Client: An exposed isoleucine near the start of a helix marks the site on my target, a dinitrogenase iron-molybdenum cofactor biosynthesis domain-containing protein from Bacteroidales.

The target is: MIIAISIDKEDNLDQPVSENFGRSQWFCLYNTDTKIVRFIENIAGAAKQNAGIKTINFLLELNVDIVVSGRFGTIATVLLREKNIQIIIPQKTKILSEIINQLKNQKL

My starting 80-residue minibinder is: SLTEEQMERRFRRGLLAAIRILKKRGGNPTLDEVFWLWDEISDDPNPIPFEQLAVAYRYMRMFEKMTVDEIQAYLERAEQ

Computed backbone of the complex, before any changes:
Amino acid sequence: MIIAISIDKEDNLDQPVSENFGRSQWFCLYNTDTKIVRFIENIAGAAKQNAGIKTINFLLELNVDIVVSGRFGTIATVLLREKNIQIIIPQKTKILSEIINQLKNQKL
Amino acid sequence: SLTEEQMERRFRRGLLAAIRILKKRGGNPTLDEVFWLWDEISDDPNPIPFEQLAVAYRYMRMFEKMTVDEIQAYLERAEQ
């Protein structure tokens, strides 16, 4: 599975998960099969218009199965579910490194 | 918590506001532009209640075969 974590800074493992799914500047991608963690810039997040739908299309191109963000809008949630992308909103741990560690130690 | 009717009215009013904002900026907005402006300006609770998602889905399905002008007329009638 490919898990995308919404974030706003490159290479900062201590950053919180972004509260703005559609306009997050980066995603941290975790591949559960390879255990590889990588950072990818979300160019769609800077779009003047339609950042949310462009971000969803970007995630689809990356074959993302699960997206993690601090908050999702209603339209975003409907479309992500329609595209079979699971949504996770962290309840306890919001720090990127802690979320990655939880994902490495747990099945999702 | 909001009733289904209150959720529908909130969605309709918000969508109508999004259409008017985009038209005032000059141009013919697409439906996708209207929906994403609505998502950006709405202050929905998280997690979003299932009933709210169901309302949004029904309107999105109804509107996908309509022009933005037809949708605006529909929404304006619903405000009467």

How do they fit together?

Consultant: All structures and binding outcomes here are computed, with none measured. That isoleucine, target I75, is surrounded by binder F11, F35, W36, W38, D39 and M60. The binder's second helix supplies much of the interface, the following loop runs past target R71, and the third helix lies against target T74 and V78.

Client: Does D39→V/D44→Y/A56→Q make the binder stick better?

Consultant: No, predicted binding is far worse. In the starting design, binder D39 hydrogen bonds to the backbone of target T74, I75 and A76, while binder D44 bonds to target R71 and T74. Binder A56 only grazes the target. The mutant has no reliable pose. Losing both carboxylates plausibly undoes that polar network, though the swaps cannot be judged separately.

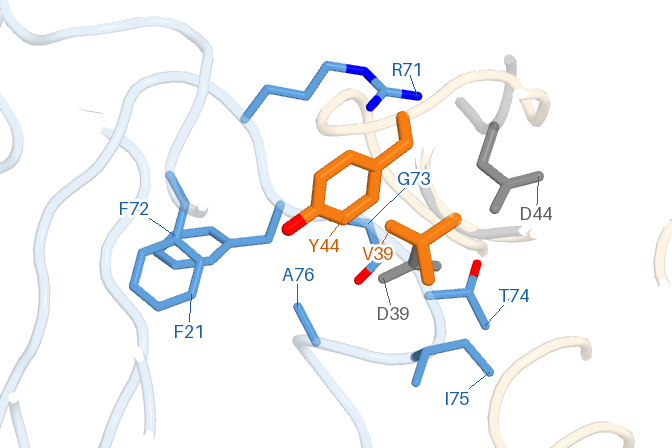
D39→V/D44→Y laid onto the starting pose near target F21 and R71 to A76, with old side chains gray, new ones orange and target residues blue. Throughout, dashed lines are the polar contacts of just the one model drawn; the discussion ignores those that don't recur across predictions.

Client: Does D39→T alone reduce binding?

Consultant: Yes, it reduces predicted binding, and the placement becomes uncertain. Binder D39 sits where a target helix begins and backbone NH groups need partners. A carboxylate can cap several at once, which neutral, branched threonine probably cannot match.

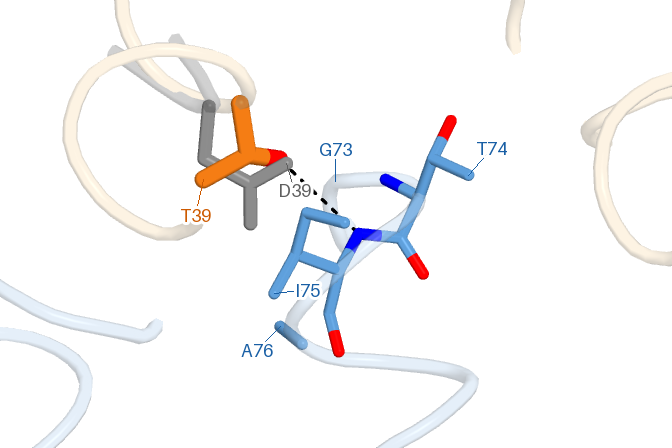
D39→T beside target G73, T74, I75 and A76.

Client: What verdict would you give N46→Y/I48→R/Q52→M?

Consultant: Unfavourable; modelled binding goes down. In the binder's loop, N46 bonds to the backbone of target F72 and I48 rests against target G73 and T74. Binder Q52, in the third helix, also bonds to that threonine. No dependable pose emerges, but bulkier loop residues may crowd this surface, and methionine lacks glutamine's hydrogen-bonding amide.

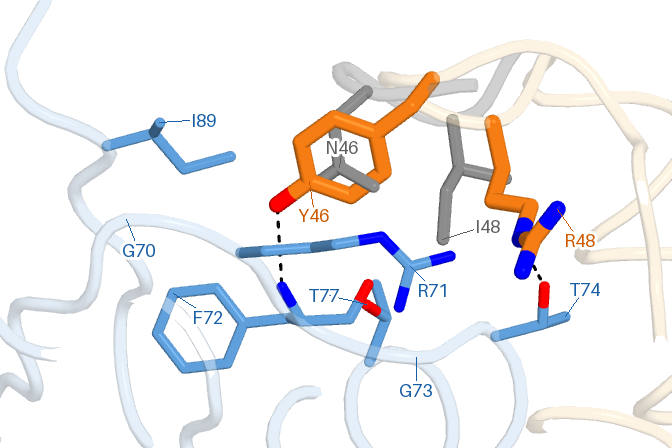
N46→Y/I48→R near target G70 to T74, T77 and I89.

Client: What consequence does F11→G/D32→T/D43→N have?

Consultant: Binding is predicted to weaken. Binder F11 reaches from the first helix to target I75, binder D32 meets target I53, and binder D43 brushes target R71. The new contacts are unresolved. Glycine removes a hydrophobic ring and may loosen the helix, although the other swaps could contribute.

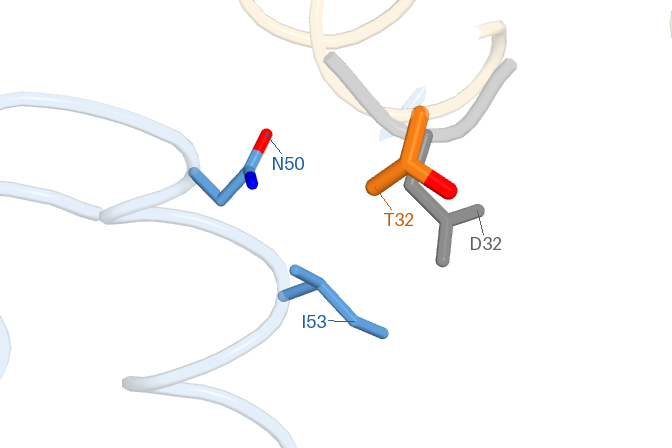
D32→T beside target N50 and I53.

Client: Does F50→E improve binding?

Consultant: Yes, the predicted gain is large. Binder F50, in the third helix, has no consistent target partner, whereas glutamate forms a salt bridge with target R81. Pairing those charges probably explains the gain. Binder N46 also moves its hydrogen bond from the backbone of target F72 to that of G70, and binder W38 loses contact with target I75. This mutant becomes the current lead.

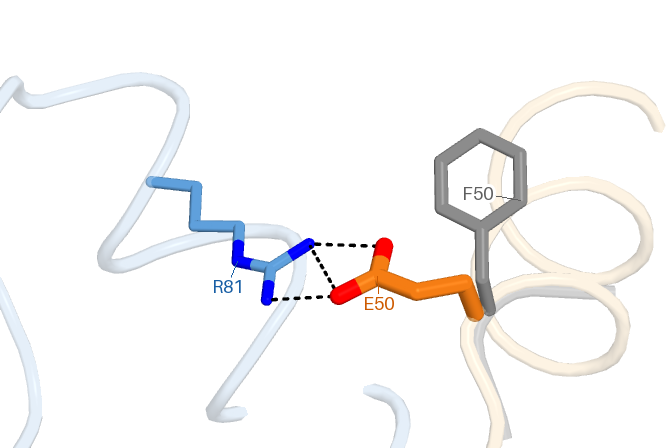
F50→E beside target R81.

Client: If D39→E/E40→D/Y57→F were the only difference from the current lead, would binding remain the same?

Consultant: No, it would be expected to fall sharply. In the lead, binder D39 caps the target helix, binder E40 pairs with target R23, and binder Y57 lies against target V78 and E82. The mutant cannot be placed confidently. Both acidic swaps preserve charge but alter reach, suggesting that geometry matters, though the lost tyrosine hydroxyl may count too.

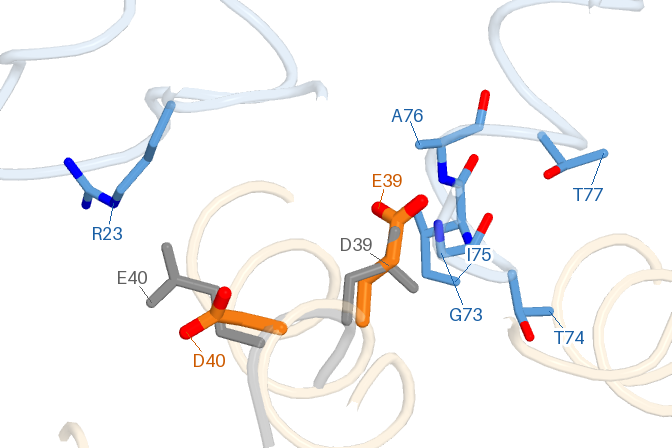
D39→E/E40→D laid onto the lead's pose near target R23 and G73 to T77.

Client: Does P49→S give a better grip on the target?

Consultant: No, computed binding is worse. Neither residue at this binder loop position steadily touches the target. Binder N46 switches back from target G70 to F72, and binder W38 regains target I75. These contacts do not clearly explain the loss; proline may help hold the loop's shape.

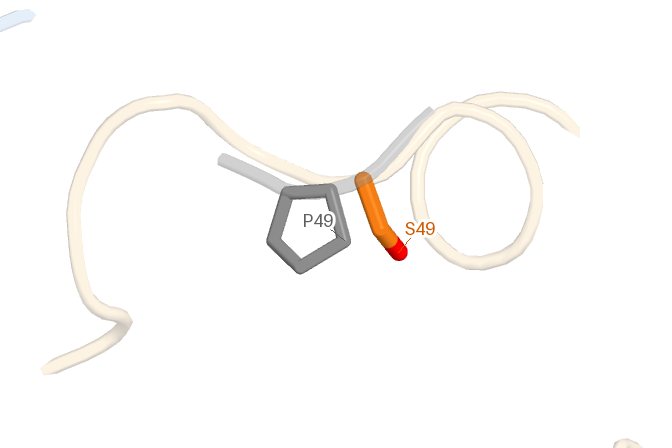
P49→S, with no target residue close enough to draw.

Client: Does D32→N reduce binding?

Consultant: No, predicted binding holds. In the current lead, binder D32 only skims target N50, and asparagine does likewise, so the charge seems to matter little. The lead keeps D32.

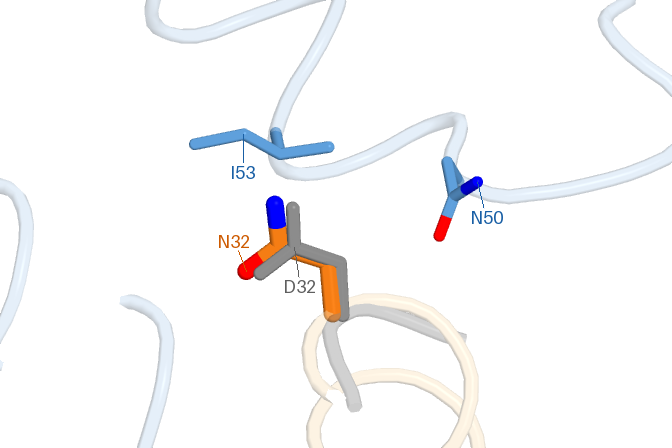
D32→N near target N50 and I53.

Client: What is your verdict on W36→Y?

Consultant: Neutral; modelled binding is flat. In the lead, binder W36 lies against target G22, N50, A51 and G52. Tyrosine keeps all but G22 and adds a hydrogen bond to target R23, while binder W38 shifts from target T74 to I75. Gains and losses may cancel, and the swap is not carried forward.

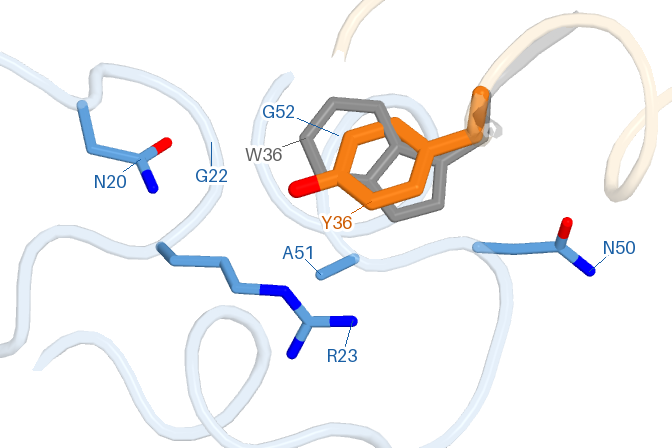
W36→Y among target N20, G22, R23, N50, A51 and G52.

Client: What does W36→E/I48→Q/M60→F do to binding?

Consultant: It becomes much weaker in the prediction, and the pose shifts. Binder E36 forms a salt bridge with target R23, and binder Q48 bonds to target T74. However, binder M60 spans target I75, V78 and L79, whereas phenylalanine reaches only I75. Binder F11 and D39 also lose their contacts with that isoleucine. The new polar contacts apparently cannot offset a disturbed centre, though no single swap can be blamed.

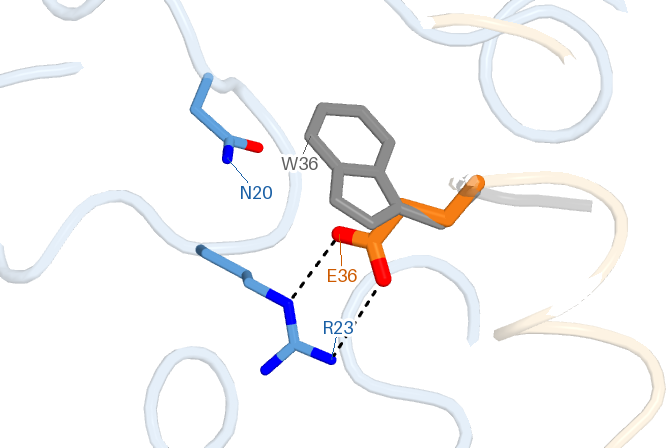
W36→E near target N20 and R23, with the old binder laid onto the new pose.

Client: Does T30→R/E40→M/D44→K improve binding?

Consultant: No, it makes predicted binding worse. Binder position 30 hardly touches target N50 either way. Methionine gives up binder E40's salt bridge with target R23, and lysine rests on target R71 and G73 without binder D44's hydrogen bonds. Making the binder more positive probably suits this arginine-bearing surface poorly.

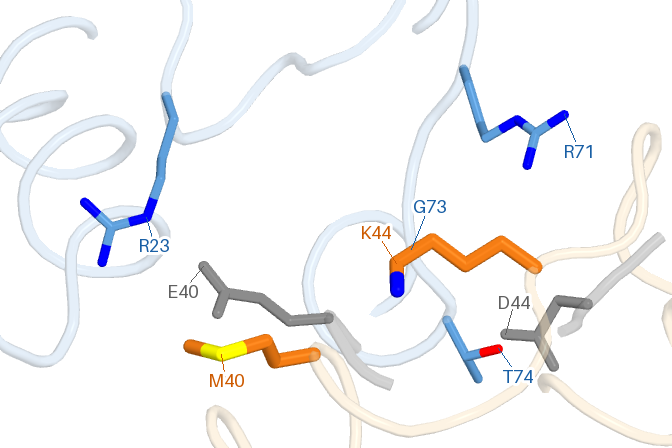
D44→K/E40→M near target R23, R71, G73 and T74.

Client: With only D32→L/E40→F/Y57→F changed in the current lead, would binding stay the same?

Consultant: No, it would be expected to decrease. Binder L32 gains contact with target I53, and binder F57 keeps tyrosine's contacts with target V78 and E82. Binder F40, however, finds no steady partner. The missing salt bridge to target R23 is the likeliest cause, although that swap is not isolated.

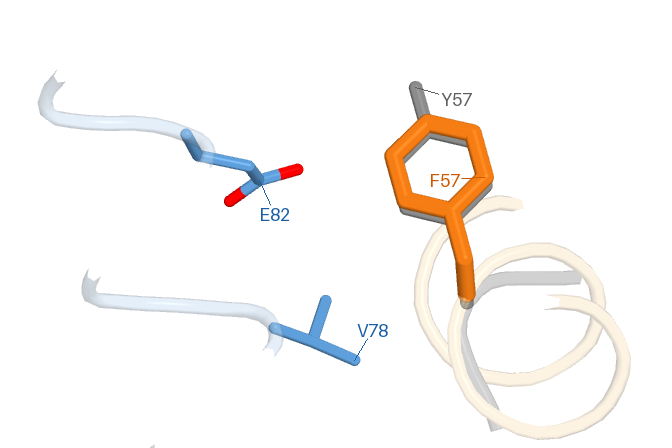
Y57→F beside target V78 and E82.

Client: Does W36→S make the binder stick better?

Consultant: Yes, it improves predicted binding. Binder W36 covers target G22 and N50 to G52, while serine just brushes target N50 and I53. The contacts do not explain the gain; perhaps a small residue lets the second helix settle more easily. The current lead now carries W36→S/F50→E.

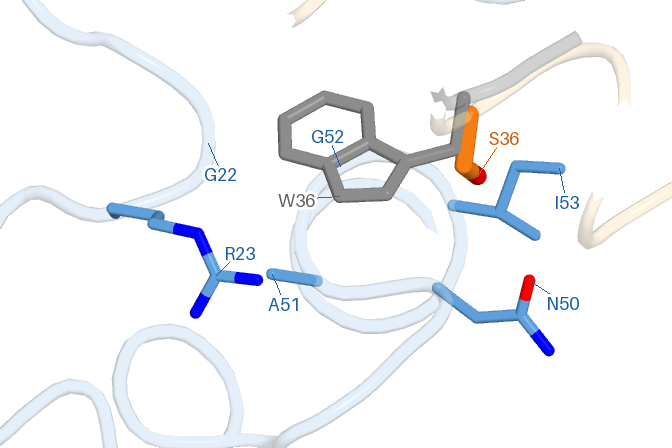
W36→S near target G22, R23 and N50 to I53.

Client: Does F35→Y/W38→Y/Y57→V reduce binding?

Consultant: No, computed binding increases. Binder Y35 keeps phenylalanine's contact with target I75, and binder Y38 now meets that isoleucine where tryptophan met target T74. Binder V57 retains target V78 but leaves E82. Target T74 loses its contact with binder L53 and a bond from its backbone to binder D44. The trio may fit the hydrophobic patch better, but the credit cannot be divided. All three swaps join the current lead.

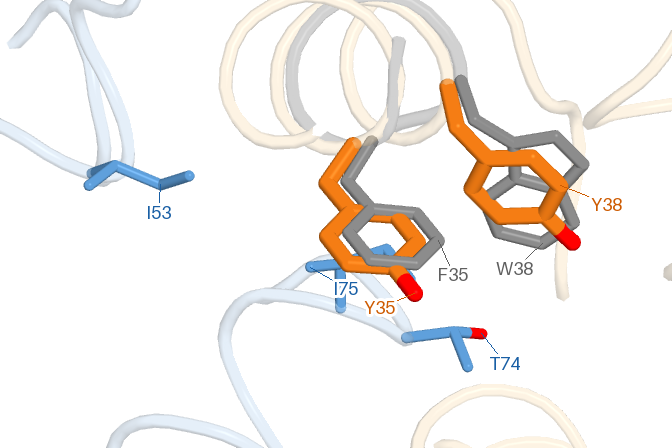
W38→Y/F35→Y near target I53, T74 and I75.

Client: How would you judge Y38→S/D43→N/D44→L?

Consultant: Unfavourable; predicted binding drops. Serine scarcely reaches target I75, where binder Y38 sits snugly, and leucine loses binder D44's hydrogen bonds to target R71 and T74. Binder position 43 stays marginal. Binder N46 and Q52 also lose their bonds to target G70 and T74, so both the packing and the polar network probably suffer.

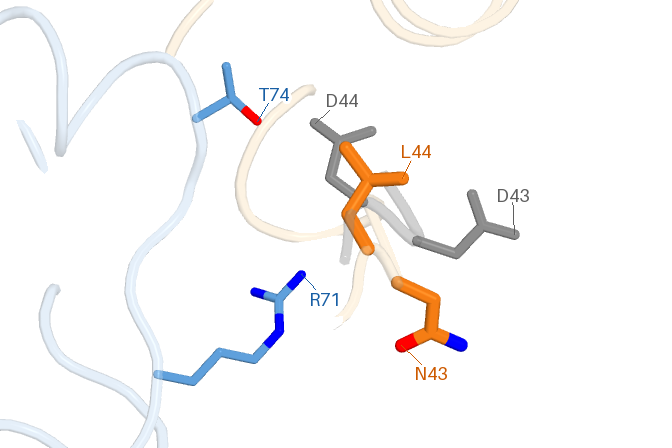
D44→L/D43→N beside target R71 and T74.

Client: What consequence does E33→D have?

Consultant: Essentially none; modelled binding is about the same. Binder E33 lies against target Q49 and N50 and bonds to the latter through its own backbone. Aspartate keeps that bond and trades the packing for another hydrogen bond to target N50, plausibly an even exchange. The lead keeps E33.

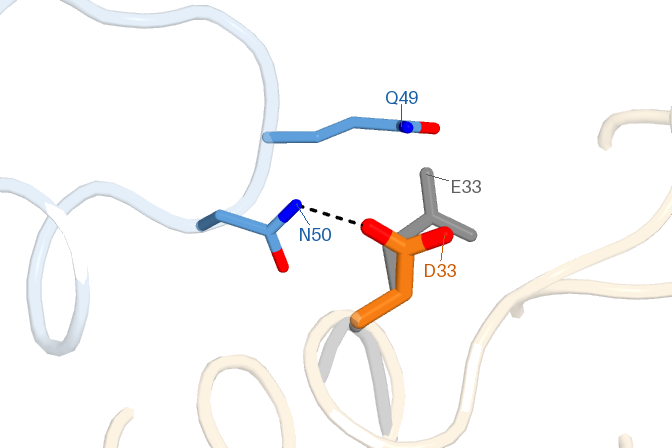
E33→D beside target Q49 and N50.

Client: Which design comes out best overall?

Consultant: The one carrying F35→Y/W36→S/W38→Y/F50→E/Y57→V. It is predicted to bind far better than the start, with a confidently modelled interface.

Its sequence is: SLTEEQMERRFRRGLLAAIRILKKRGGNPTLDEVYSLYDEISDDPNPIPEEQLAVAVRYMRMFEKMTVDEIQAYLERAEQ

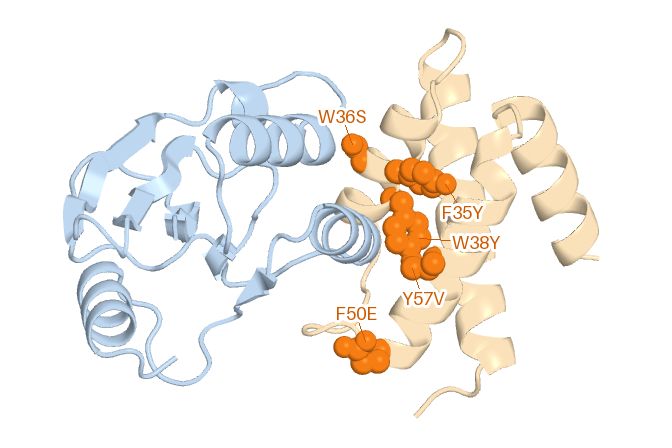
The whole final complex, with the target pale blue, the binder pale orange and side chains that differ from the start as orange spheres.

Client: So what does this target want from a binder?

Consultant: The predictions favor an aspartate at binder position 39, capping the helix that begins at target T74. Around it, they favor aromatic and hydrophobic cover for target I75, V78 and L79, supplied by binder F11, Y35, Y38, V57 and M60. Glutamates at binder positions 50 and 40 pair with target R81 and R23, with the cleaner evidence for position 50. Binder D44, N46 and Q52 provide hydrogen bonds along target G70 to T74, with I48 packing alongside and P49 probably shaping the loop.

At binder position 36, small serine is favored over tryptophan, while positions 32 and 33 tolerate the conservative swaps tried. The predictions argue against replacing binder D39 or P49, removing the acids that face the target's arginines, crowding the loop, or giving up hydrophobic cover at the centre for polar contacts at the edge.